# Antibody Fv replacements against a DUF2442 domain-containing protein

The target is a DUF2442 domain-containing protein from Caldilineaceae: MLLHVTSVEVLDDFRLYVHFNNGEAGIADLMPELYGEVFEPLRNPDLFRKVYLTSRTIEWPNGADFAPEYLLSLVQNQEQVKA

The starting Fv, with its heavy chain (HC) and light chain (LC) each numbered sequentially: VH: EVQLVQSGPELKKPGASVKVSCKASGYTFTNHYINWVRQAPGQGLEWMGWIKTYNGKPTYADDFKGRFVFSLDTSVSTAYLQISSLKAEDTAVYYCERELKDDNWGQGTLVTVSS VL: DIQVTQSPSSLSASVGDRVTITCITSTDILYSANWYQQKPGKVPKLLISGGNRLQPGVPSRFSGSGSGTDFTLTISSLQPEDVATYYCLQAFSKSRTFGQGTKVEIK

All structures and binding effects here are computed, and would need experiments to confirm them.

## Round 1: LC S32->H

The starting design is the first reference. Its LC S32, in CDR-L1, rests against P41 in a target helix. Under S32->H, the interface is predicted to become much weaker.

The variant has no reliable pose, so its contacts are unknown. A plausible reason is that an imidazole ring needs more room beside the proline than serine does.

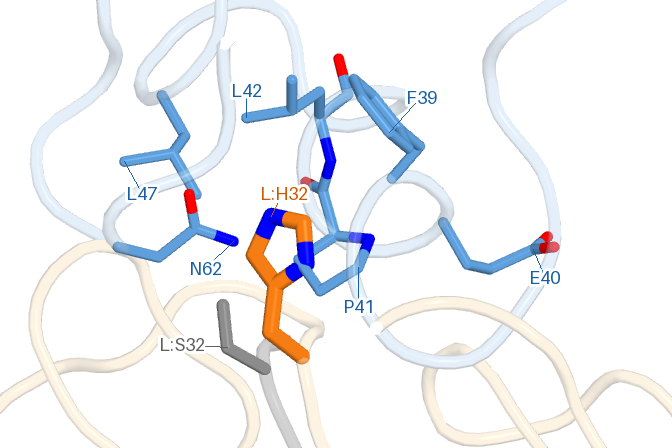
LC S32->H overlaid on the earlier design's pose near target E40, P41 and L47, with the old side chain gray, the new one orange and target residues blue. These views use one predicted model apiece and draw its polar contacts as dashes; only those that persist from model to model count as bonds in the text.

## Round 2: HC K101->R and LC A91->W

HC K101 in CDR-H3 lies against target Y35, while LC A91 in CDR-L3 hydrogen bonds through its backbone to target N62. For this variant, predicted binding deteriorates sharply.

No trustworthy complex emerges. Arginine keeps the charge, whereas tryptophan adds a great deal of bulk, so crowding at LC 91 is my first suspect. The pair cannot establish that.

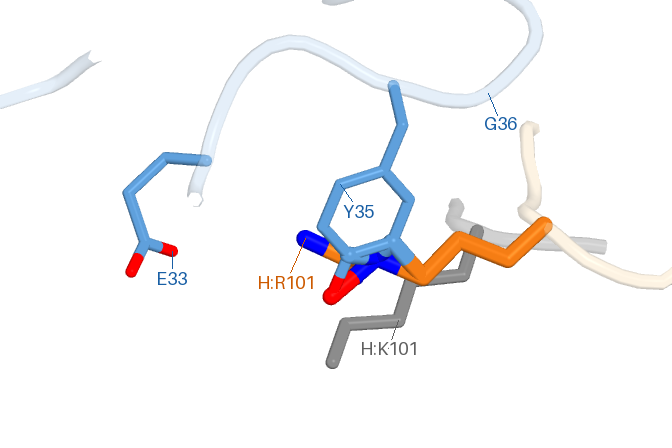
HC K101->R with target E33, Y35 and G36.

## Round 3: HC Y54->H and HC K101->P

HC Y54 in CDR-H2 hydrogen bonds to target D65 and packs against D65, A67 and P68. HC K101 touches target Y35. Introduce these replacements and what you get is a steep decline in predicted binding.

The binding mode becomes uncertain. Histidine has less reach than tyrosine, and proline removes a charge while constraining the CDR-H3 backbone. Either could be responsible.

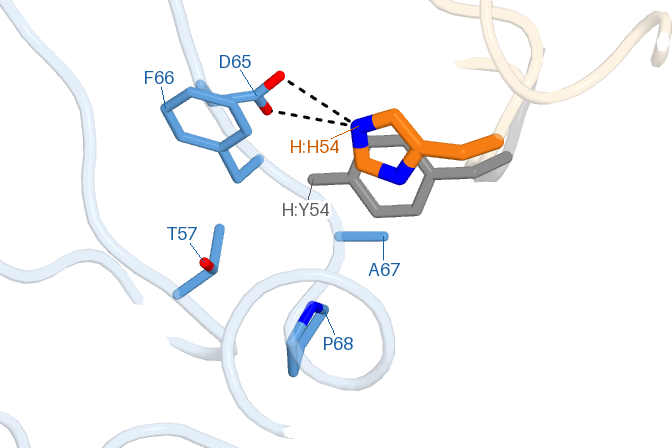
HC Y54->H with target T57, D65, A67 and P68.

## Round 4: HC Y33->I

HC Y33 in CDR-H1 packs on target V38 and hydrogen bonds to both the side chain and backbone of target D65. When it comes to Y33->I, modelled binding gets far worse.

This variant also lacks a dependable pose. Isoleucine is branched and has no polar group, so it likely leaves the aspartate short of a partner.

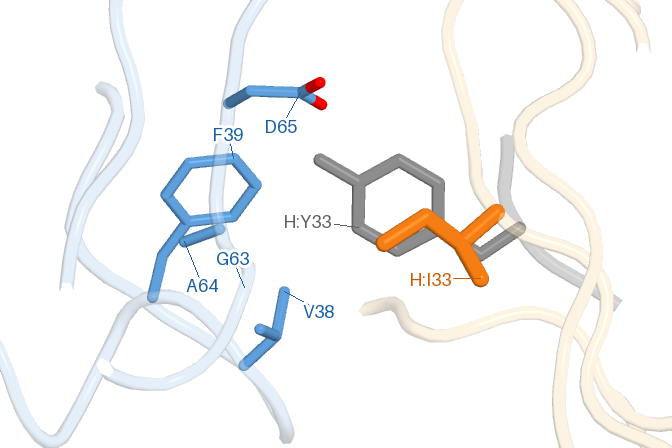
HC Y33->I with target V38, F39 and D65.

## Round 5: HC L100->F and LC A91->G

HC L100 in CDR-H3 sits against target F39, and LC A91 makes its backbone hydrogen bond to target N62. This variant's predicted affinity increases, and it becomes the reference.

The new residues make little contact themselves. HC F100 only grazes target E33, Y35, G36, E37 and Y70, and LC G91 just brushes N62. Elsewhere, HC Y54 gains packing on target R56 and T57, and HC K101 on target E33. The Fv may be settling into a slightly different position, though neither replacement can take the credit alone.

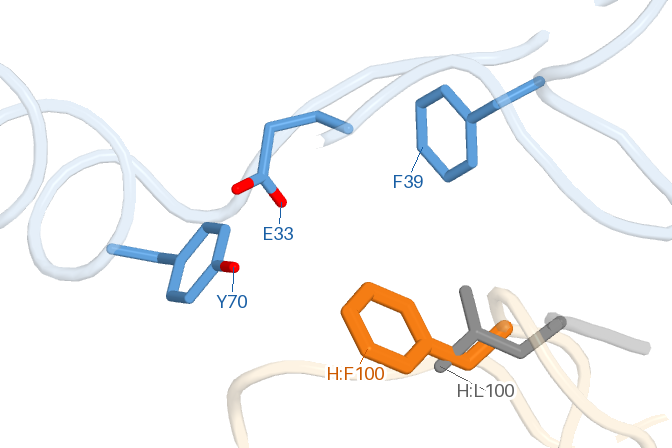
HC L100->F with target E33, F39 and Y70.

## Round 6: LC R53->L and LC F92->L

In the reference, LC R53 in CDR-L2 packs on target Y35 and E40 and forms a salt bridge with E40. LC F92 in CDR-L3 hardly reaches target N62. Under these replacements, the interface is expected to become weaker, so neither is kept.

LC L53 still touches E40 but loses Y35 and the salt bridge. LC L92 makes a backbone hydrogen bond with N62, LC Y31 picks up target N44, and HC Y54 lets go of target R56. Losing the positive charge beside E40 may outweigh the gains.

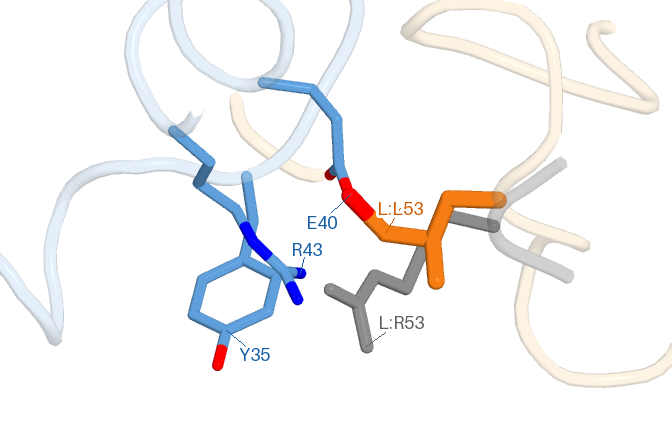
LC R53->L with target Y35, E40 and R43.

## Round 7: HC Y33->H

HC Y33 now packs on target D65 and hydrogen bonds to its side chain and backbone. For the Y33->H variant, predicted binding improves, making this the new reference.

HC H33 keeps only the hydrogen bond to the D65 side chain. HC W50 also loses target V38, HC K52 its bond to the target G63 backbone, and HC Y54 its packing on target R56. These losses do not explain an improvement. Still, tyrosine and histidine can both donate a hydrogen bond and isoleucine cannot, which suggests that this position needs a polar partner for D65.

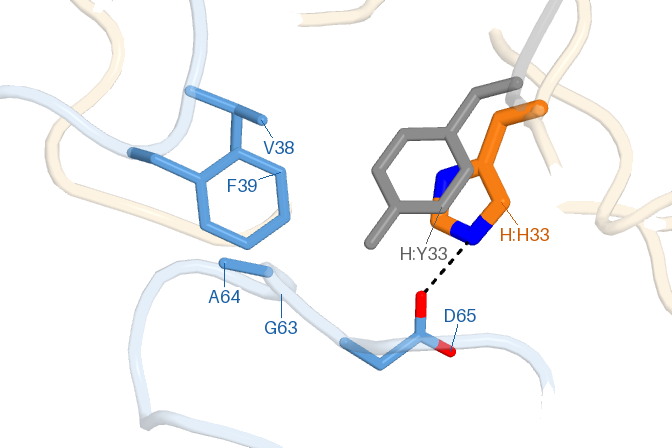
HC Y33->H with target V38, F39 and D65.

## Round 8: HC Y54->W and LC G91->K

HC Y54 packs on target T57, D65, A67 and P68, hydrogen bonds to D65, and reaches R56 with a backbone hydrogen bond. LC G91 lightly touches target N62. Introduce both replacements and you get a large drop in computed binding, so the reference stands.

There is no convincing pose to inspect. Both side chains grow, and tryptophan lacks the tyrosine hydroxyl, so poor fit at either site is plausible.

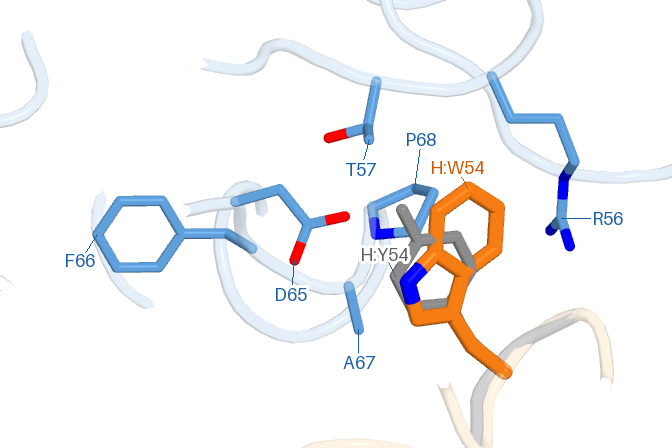
HC Y54->W with target R56, T57, D65, A67 and P68.

## Round 9: HC K52->F and LC S49->L

HC K52 in CDR-H2 forms salt bridges with target E59 and D65. LC S49, a framework residue, sits against target G36 and E40 and hydrogen bonds to E40. With this pair, predicted binding gets much worse.

The Fv cannot be placed with any certainty. Both replacements put hydrophobic groups against carboxylates, which probably costs those acids their polar partners. The individual effects are unresolved.

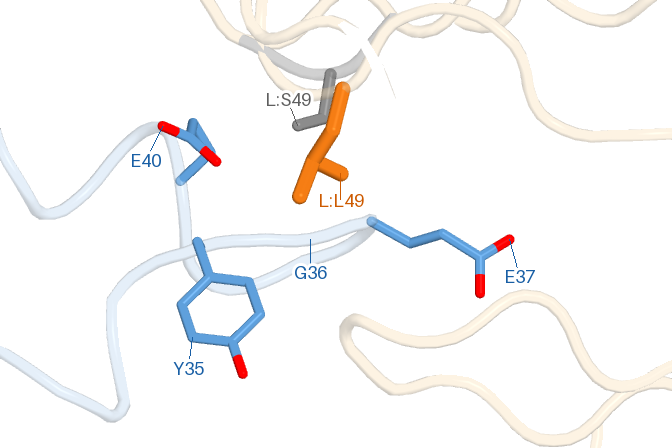
LC S49->L overlaid on the earlier design's pose, with target Y35, G36, E37 and E40.

## Round 10: LC G91->Y

LC G91 has no side chain and only skims target N62. The G91->Y variant's predicted affinity decreases greatly.

Again the pose is unreliable, but this time a single replacement is responsible. Tryptophan and lysine here also appeared in variants without a clear pose, while alanine and glycine are accommodated. The simplest inference is that LC 91 has very little room.

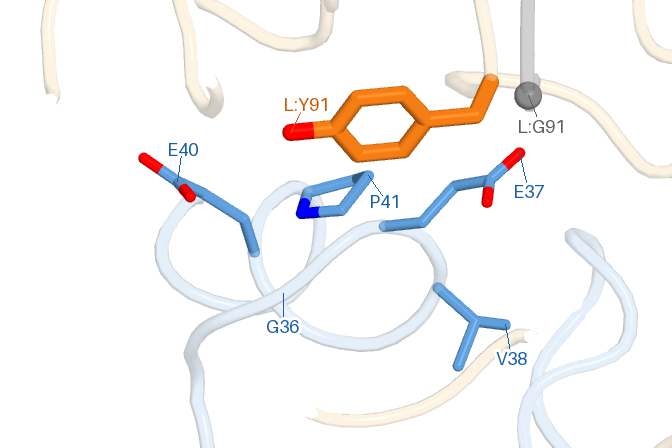
LC G91->Y with target E37, V38, E40 and P41.

## Round 11: HC N31->I and LC R96->K

HC N31 in CDR-H1 rests on target Y70, and LC R96 in CDR-L3 hydrogen bonds to the backbone of target N62. Under these replacements, the modelled interface becomes far weaker.

HC I31 still touches Y70 and LC K96 still bonds to N62. The contacts therefore offer no explanation, and the loss cannot be assigned to either position.

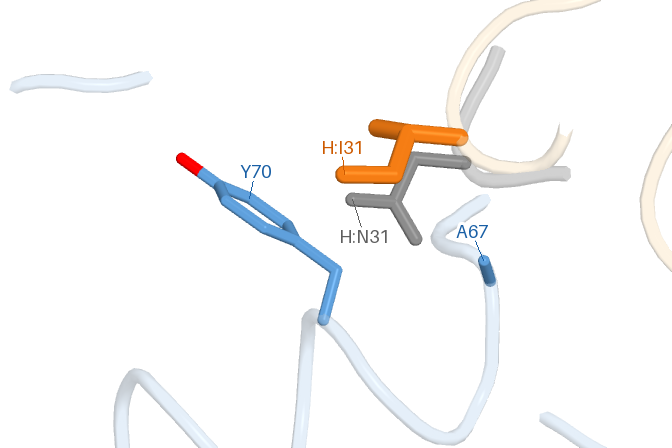
HC N31->I with target A67 and Y70.

## Round 12: LC S49->T and LC R53->G

LC S49 packs on target G36 and E40 and hydrogen bonds to E40. LC R53 lies against target Y35 and E40, with a salt bridge to the latter. For this variant, binding is predicted to deteriorate severely.

LC T49 reproduces the serine's contacts, while LC G53 scarcely reaches E40. Removing the arginine is the likelier cause, although threonine's extra methyl group may contribute.

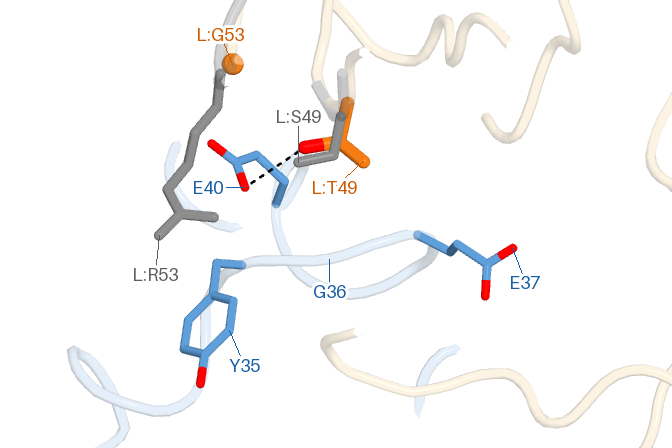
LC S49->T and LC R53->G with target Y35, G36, E37 and E40.

## Round 13: HC N31->K

HC N31 touches only target Y70. Introduce N31->K and the prediction is a major decline in binding.

Lysine keeps that contact, so the cause is not apparent from it. Since both isoleucine and lysine appear in much poorer variants, asparagine's compact, neutral amide may suit this site, but only lysine is tested alone.

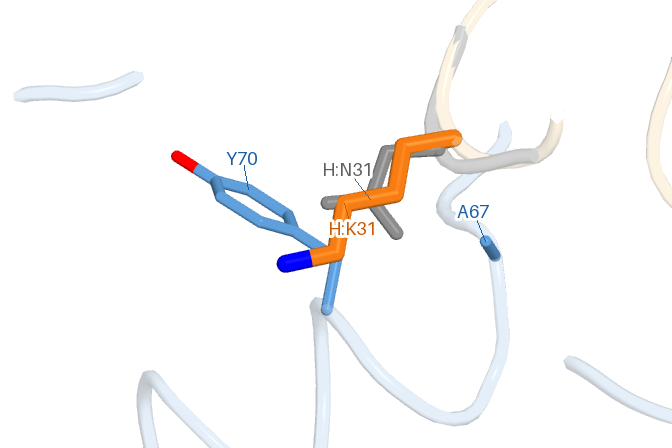
HC N31->K with target A67 and Y70.

## Round 14: HC Y54->F and HC E97->D

HC Y54 hydrogen bonds to target D65 and R56 and packs on T57, D65, A67 and P68. HC E97, at the base of CDR-H3, sits close to the like charge of target E37. When it comes to this pair, expected binding gets far worse.

HC D97 makes no persistent target contact. HC F54 stays against target R56, T57, A67 and P68 but loses D65, and HC H33 loses its D65 hydrogen bond too. HC E99 leaves target V38, and HC K101 trades target E33 for F39. HC F100 and LC L89 gain packing on target E37.

Disrupted hydrogen bonding around D65 is a reasonable explanation. However, HC Y54 is never replaced alone, so the value of its hydroxyl remains an inference.

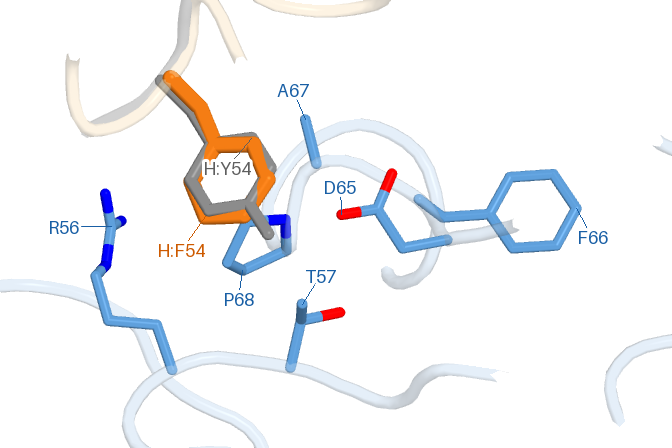
HC Y54->F with target R56, T57, D65, A67 and P68.

## Round 15: LC R53->Y

LC R53 combines packing on target Y35 and E40 with a salt bridge to E40. The R53->Y variant's computed affinity decreases sharply.

Tyrosine preserves the packing but cannot form the salt bridge. This single replacement suggests that filling the space is not enough and that the charge matters, consistent with the leucine and glycine variants.

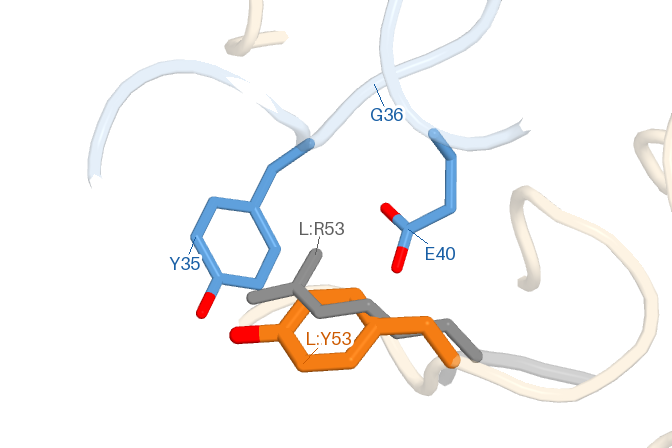
LC R53->Y with target Y35, G36 and E40.

## Round 16: HC T30->Y and LC R53->K

HC T30 in CDR-H1 makes only glancing contact with target A67. LC R53 has its contacts with target Y35 and E40, including the salt bridge. Under these replacements, the predicted interface is about as strong as before, and the reference is unchanged.

HC Y30 hydrogen bonds to target R56 and E69 and packs on A67 and E69. LC K53 touches E40 but loses Y35 and the salt bridge, and LC K94 loses target G63. Lysine's charge may still help near E40, or the new tyrosine contacts may offset a loss.

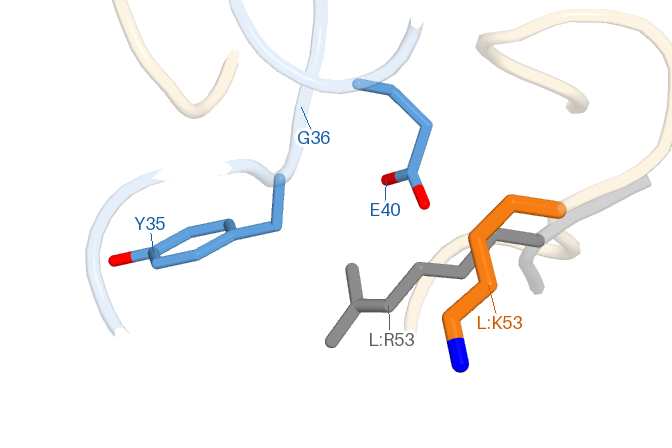
LC R53->K with target Y35, G36 and E40.

## Round 17: HC N55->S and LC G51->A

Neither HC N55 in CDR-H2 nor LC G51 in CDR-L2 makes a lasting contact with the target. For this variant, predicted binding improves, and both replacements are kept.

The new residues also stay clear of the target. LC L30 gains packing on target L47, while LC K94 loses target G63. An indirect effect on loop shape is possible, but the contacts reveal neither the mechanism nor which replacement helps.

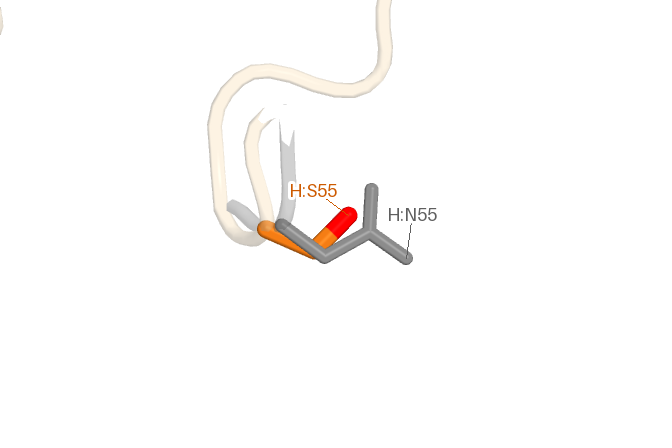
HC N55->S, with no target residue near enough to draw.

## The best design and what this target wants

The round 17 variant is the best overall and is predicted to bind far better than the start, with a confidently modelled interface. It carries HC Y33->H, N55->S and L100->F, plus LC G51->A and A91->G.

Its sequence is: VH: EVQLVQSGPELKKPGASVKVSCKASGYTFTNHHINWVRQAPGQGLEWMGWIKTYSGKPTYADDFKGRFVFSLDTSVSTAYLQISSLKAEDTAVYYCEREFKDDNWGQGTLVTVSS VL: DIQVTQSPSSLSASVGDRVTITCITSTDILYSANWYQQKPGKVPKLLISGANRLQPGVPSRFSGSGSGTDFTLTISSLQPEDVATYYCLQGFSKSRTFGQGTKVEIK

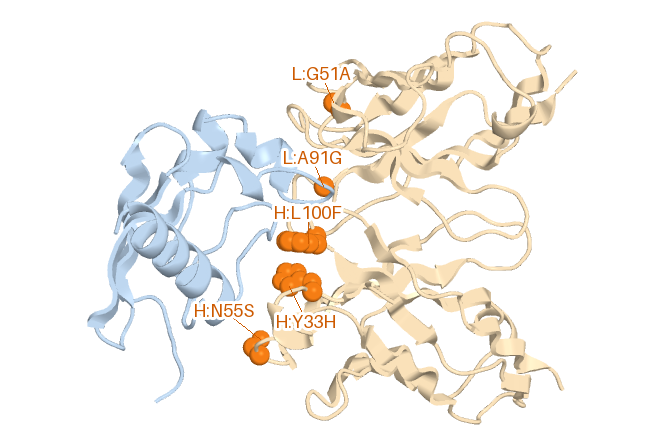
The whole final complex, with the target pale blue, the binder pale orange and side chains that differ from the start as orange spheres.

The predictions favor polar and positive partners for the target's acidic residues. Around target D65, that means hydrogen bond donors at HC 33, where histidine does best, and HC 54, where tyrosine also covers target T57, A67 and P68. HC K52 pairs with both D65 and target E59. At target E40, the favored arrangement is a small hydroxyl residue at LC 49 and a positive one at LC 53, with arginine the best supported.

Several supporting contacts are never tested individually. LC N34 and Y36 hydrogen bond to target E37, HC K101 pairs with target E33, LC K94 pairs with E59, and LC R96 bonds to the target N62 backbone. HC F100 joins HC N31 against target Y70.

The predictions also favor keeping LC 32 small beside target P41, LC 91 as glycine or alanine, and HC 31 as asparagine. They argue against bulk at LC 32 and 91, lysine at HC 31, and hydrophobic replacements for the partners of D65 and E40, even where the packing survives.